Designing a minibinder against a recombination enhancement function domain protein

The target is a recombination enhancement function domain protein from Enterobacteriaceae, or possibly one domain of it: MSASTKNHLNVQYLPFPKRSPPTTEERRIANALGALPCIACYMPGVISNEVSLHHIAGRTAPGCHKKQLPLCRWHHQHAAPAEVREKYPWLVPVHADGVVGSKKEFTLLNKSEMELLADAYEMANIMH

The starting binder has 63 residues: PLPPLTEAEREAIIAFLAANRDRLTPDTAEQIKAKYGNRLEVVVEPRRSGGYAFIFFRNERRQ

All structures and binding effects described here, however plausible, are computed rather than measured.

The site centres on a target loop running from Val46 to Glu50. The binder's second strand lies along it, with Phe54 and Phe56 making backbone hydrogen bonds to target Asn49 and Ile47. The binder's first helix covers a largely nonpolar patch of target Pro37, Tyr42, Ile47 and Met123, while its first strand forms salt bridges to target Arg73 and Glu50. Each variant is made from the running best, initially the starting binder, and compared with it.

Variant 1. R10I changes a first-helix arginine that packs against target Tyr42 and Ile47 and hydrogen bonds to the Tyr42 backbone. Predicted affinity falls, and the mutation is dropped. The model cannot place this binder with confidence. Isoleucine is shorter and has no side-chain donor, so lost reach or lost polarity may be responsible.

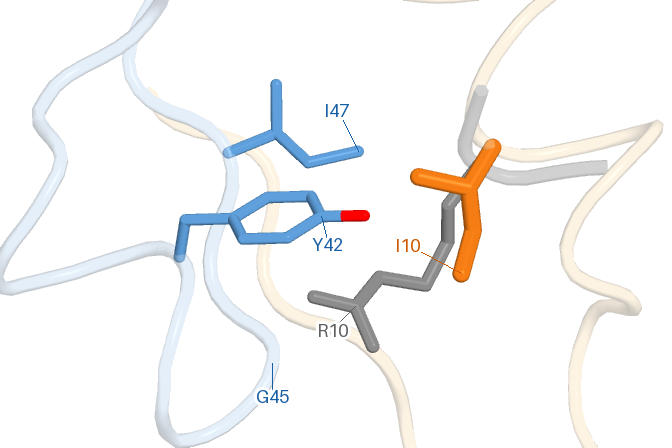
R10I is shown with the old side chain in gray, the new one in orange, and target Tyr42, Gly45 and Ile47 in blue. Only one of the repeated predictions is pictured each time, with dashes for its possible hydrogen bonds; the text follows the consensus of the predictions, so the two can differ.

Variant 2. R10N puts a small amide in place of the same arginine beside target Tyr42 and Ile47. The variant is inferior by the score, and its position on the target is uncertain. Asparagine can donate hydrogen bonds, which suggests that polarity on a short side chain is not enough.

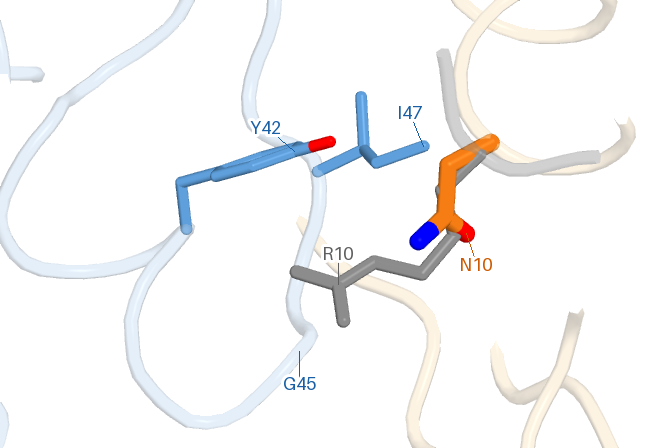
R10N is shown with target Tyr42, Gly45 and Ile47.

Variant 3. R10M offers target Tyr42 and Ile47 a flexible, uncharged chain instead of the arginine. Computed binding goes down, with no dependable binding mode, so binder Arg10 stays. Taken together, these replacements suggest that the position needs both length and a polar or charged tip.

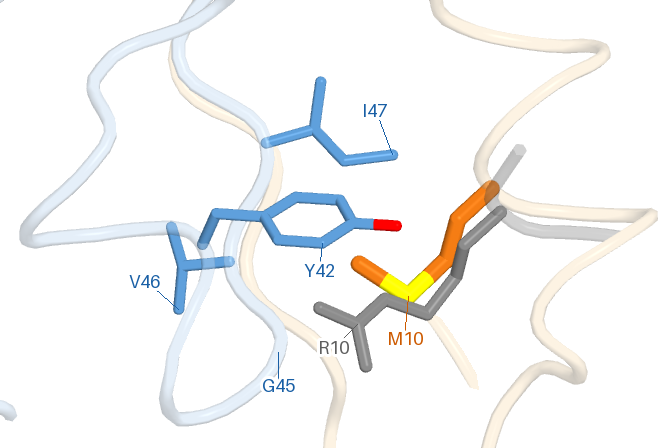
R10M appears beside target Tyr42, Gly45, Val46 and Ile47.

Variant 4. Y36L alters a tyrosine in the binder's second helix that makes no consistent contact with the target. The mutation is predicted to be harmful and is set aside. No reliable complex emerges, and interface contacts do not explain the loss. The ring may help support the binder's own fold.

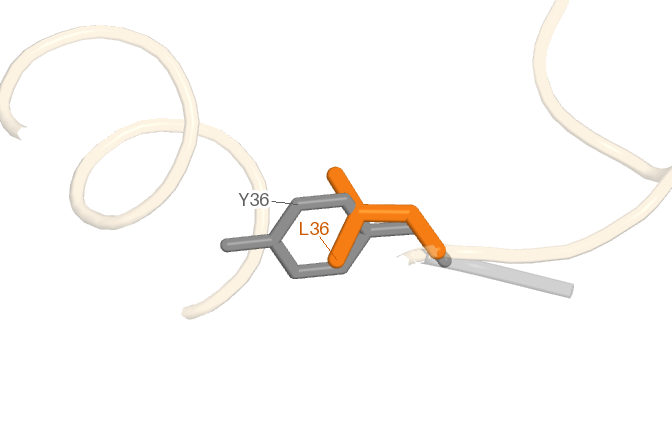
Y36L is shown with no target residue near enough to draw.

Variant 5. A53K lengthens a second-strand alanine that rests against target Glu50. Predicted affinity falls, and alanine is retained. Although lysine might be expected to pair with the glutamate, the model finds no convincing placement for the binder. Perhaps a long side chain fits poorly where binder Arg47 already engages that charge.

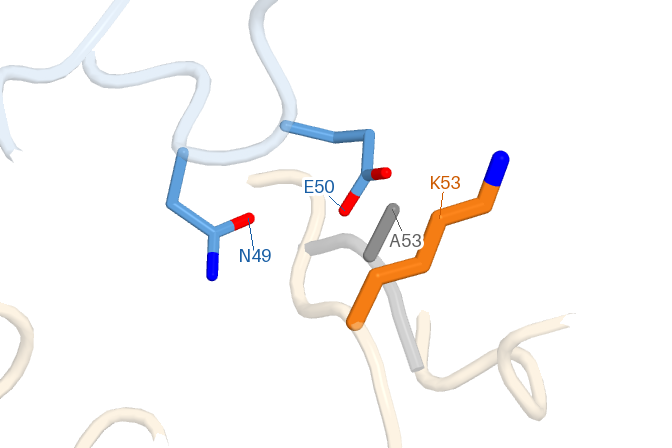
A53K is shown near target Asn49 and Glu50.

Variant 6. I13V trims one carbon from a first-helix residue that touches target Ile47. This is predicted to be damaging and is not kept. The bound arrangement becomes uncertain, possibly because valine is too short to maintain the hydrophobic contact.

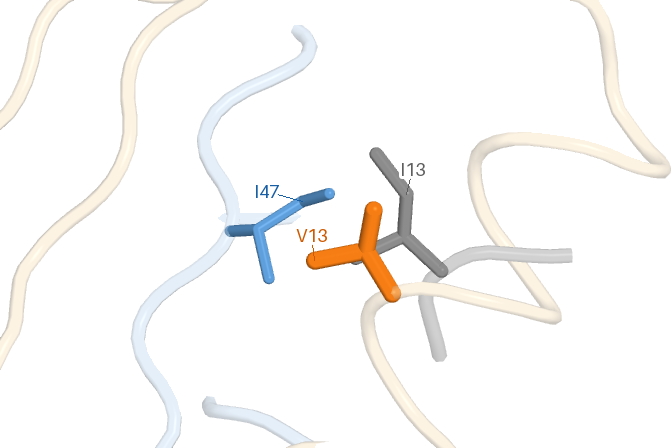
I13V appears with target Ile47.

Variant 7. F54S removes the ring from a second-strand residue whose backbone hydrogen bonds to target Asn49. The variant is inferior by the score, leaving the starting binder as the running best. Its docking is unreliable, even though serine has the same backbone groups. The phenyl ring may be needed to hold the strand in shape for pairing.

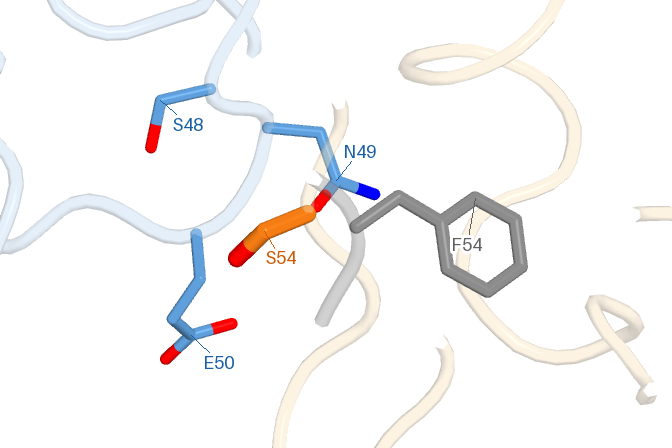
F54S is laid onto the earlier design's pose, beside target Ser48, Asn49 and Glu50.

Variant 8. I14V shortens the first-helix residue lying against target Pro37, Tyr42 and Met123. Computed binding goes up sharply, and this variant becomes the running best. Valine keeps the same partners, while binder Glu41 gains a salt bridge to target Lys87. The smaller side chain probably lets the binder settle more comfortably over the site. The same trimming thus has opposite predicted effects at neighbouring binder positions 13 and 14.

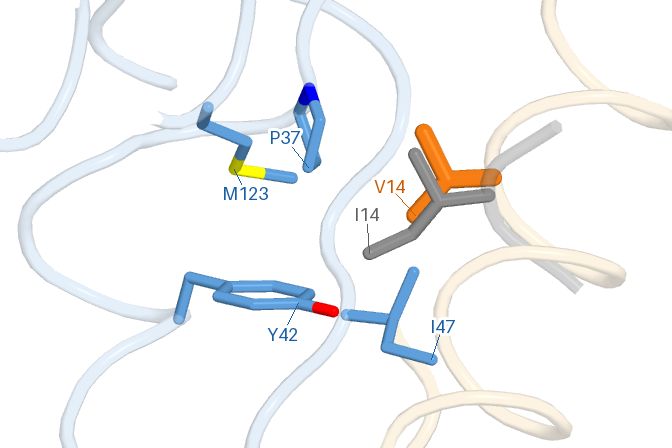
I14V is shown among target Pro37, Tyr42, Ile47 and Met123.

Variant 9. E11R reverses the charge of a first-helix residue that only grazes target Tyr42. The mutation is predicted to be helpful and joins I14V in the running best. The arginine reaches target Ile126, and binder Glu7 now packs against target Tyr42. Since no new salt bridge appears, the benefit may owe more to added packing than to charge pairing.

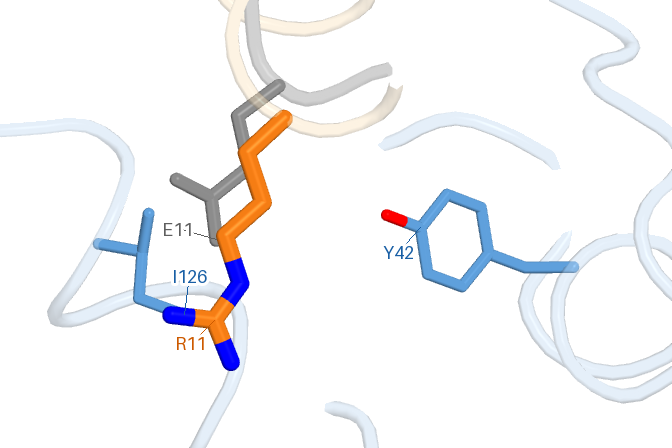
E11R is shown with target Tyr42 and Ile126.

Variant 10. L17E places a carboxylate where a first-helix leucine leans on target Asn49. Predicted affinity falls steeply, so leucine stays. Glutamate still touches Asn49 and even hydrogen bonds to it, and binder Arg11 picks up target Met123. However, binder Val14 loses target Tyr42 and Met123, and the backbone-to-backbone bond between binder Phe54 and target Asn49 disappears. The new hydrogen bond seems to come at the cost of more valuable packing and strand pairing.

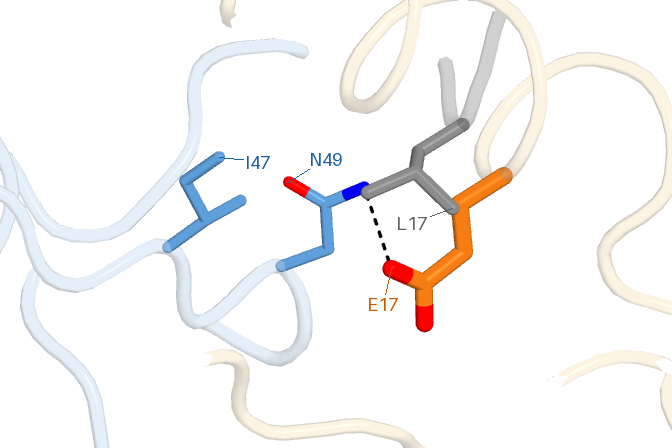
L17E appears beside target Ile47 and Asn49.

Variant 11. R10V substitutes a short, branched residue for the arginine, which in the running best touches target Tyr42 and bonds to its backbone. The mutation is predicted to be severely damaging and is discarded. No trustworthy complex is obtained. Like the other replacements here, valine lacks arginine's combination of reach and charged tip, which is the likely cause.

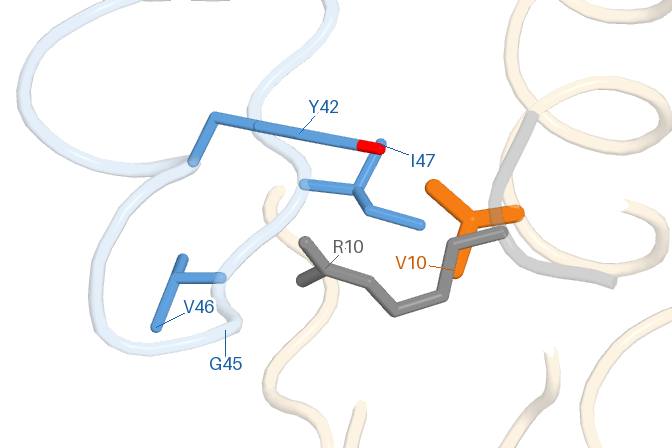
R10V is shown with target Tyr42, Gly45, Val46 and Ile47.

Variant 12. R58Y replaces a second-strand arginine that has no persistent target partner. By the score, the variant is far inferior, and the running best stands. Tyrosine gains a contact with target Gly45, which does not account for the decline. The arginine may matter for the binder's own structure or overall charge.

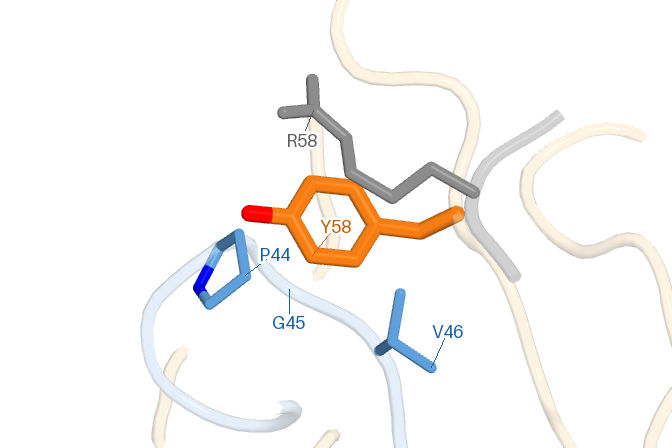
R58Y is shown near target Pro44, Gly45 and Val46.

Variant 13. L17M exchanges the leucine against target Asn49 for an unbranched nonpolar residue. Computed binding goes down, and leucine is again retained. Methionine preserves the local contact, but binder Glu45 loses its salt bridge to target Arg73, and binder Arg47 loses both its packing and its salt bridge with target Glu50. Both replacements at position 17 disturb contacts elsewhere, suggesting that leucine's shape helps set how the binder sits.

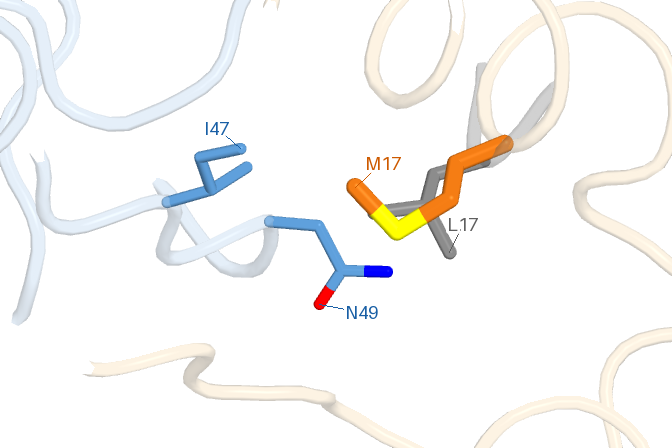
L17M appears with target Ile47 and Asn49.

Variant 14. I55T introduces a hydroxyl at a second-strand position packed against target Ser48 and Trp74. Predicted affinity rises, and the mutation is carried forward with I14V and E11R. Threonine keeps both contacts and adds a hydrogen bond to Ser48. Binder Val43 also meets target Trp74, and binder Phe57 meets target Leu91. Threonine probably suits this partly polar spot because it supplies a bonding partner while keeping the branching that favors a strand.

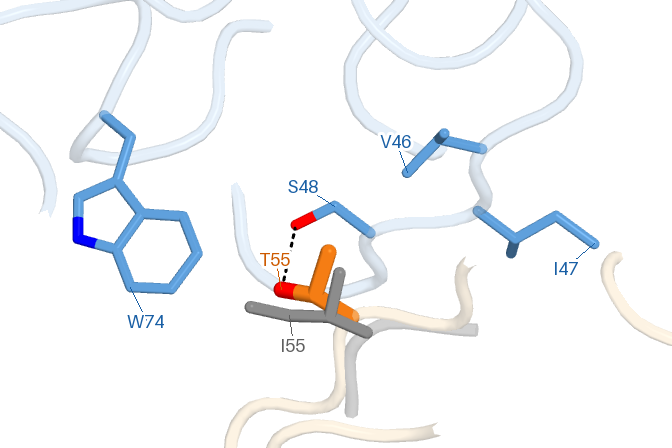
I55T is shown among target Val46, Ile47, Ser48 and Trp74.

Variant 15. N38G removes the side chain of a binder loop residue that has no regular contact with the target. The mutation is predicted to be harmless, but it brings no clear gain and is not adopted. Glycine likewise finds no steady partner, consistent with a position that contributes little to the interface.

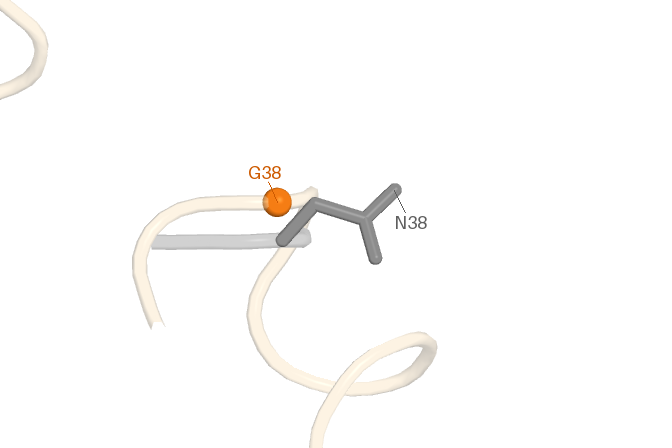
N38G is shown with no target residue within drawing distance.

Variant 16. A53G deletes the methyl group that touches target Glu50. Computed binding is about unchanged, and the running best keeps alanine. Glycine only brushes target Asn49 and Glu50, and binder Phe56 loses its packing against target Ile47. Read alongside A53K, this suggests that smallness matters more here than the methyl contact itself.

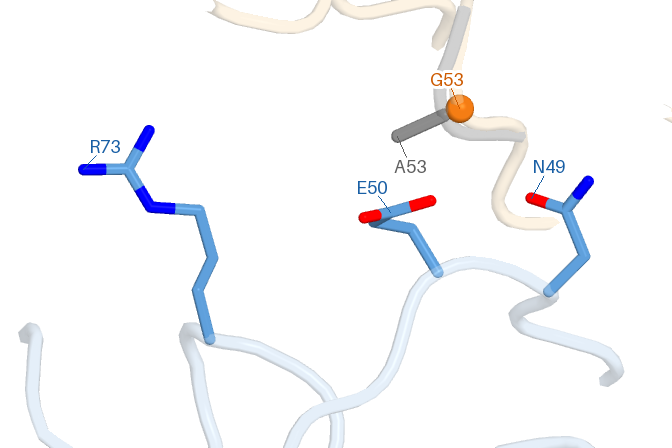
A53G appears near target Asn49, Glu50 and Arg73.

The best design overall is variant 14, which carries E11R, I14V and I55T and is far superior to the start by the score: PLPPLTEAERRAIVAFLAANRDRLTPDTAEQIKAKYGNRLEVVVEPRRSGGYAFTFFRNERRQ

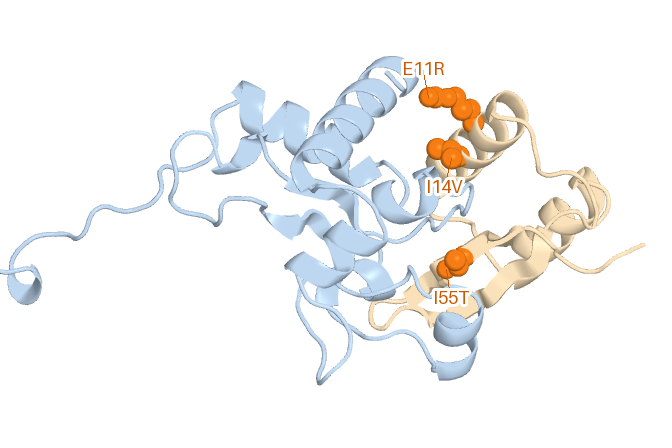
The whole final complex shows the target in pale blue and the binder in pale orange, with the side chains changed by E11R, I14V and I55T as orange spheres.

The final interface is modelled with confidence, and the predictions favor a binder that pairs a strand with the target loop and lays a helix over the adjoining patch. On the strand, binder Phe54 and Phe56 supply backbone bonds to target Asn49 and Ile47, while Phe57 covers target Val46, Tyr88 and Leu91. Position 53 is best kept small, and position 55 favors threonine, which both packs and bonds to target Ser48. On the neighbouring strand, binder Glu41, Glu45 and Arg47 complement the charges of target Lys87, Arg73 and Glu50.

On the helix, the predictions favor isoleucine at 13, the smaller valine at 14 and leucine at 17. Arginine is preferred at 10, where it lies along target Tyr42, Gly45 and Ile47, and also at 11. The final model shows neither the backbone hydrogen bond from binder Arg10 nor the contact of binder Arg11 with target Ile126, so neither preference can be pinned to one interaction. The changes to avoid are shorter, uncharged residues at binder position 10, valine at 13, glutamate or methionine at 17, lysine at 53 and serine at 54. Binder Tyr36 and Arg58 are also worth keeping, since the replacements tried lower predicted affinity even though neither residue steadily touches the target.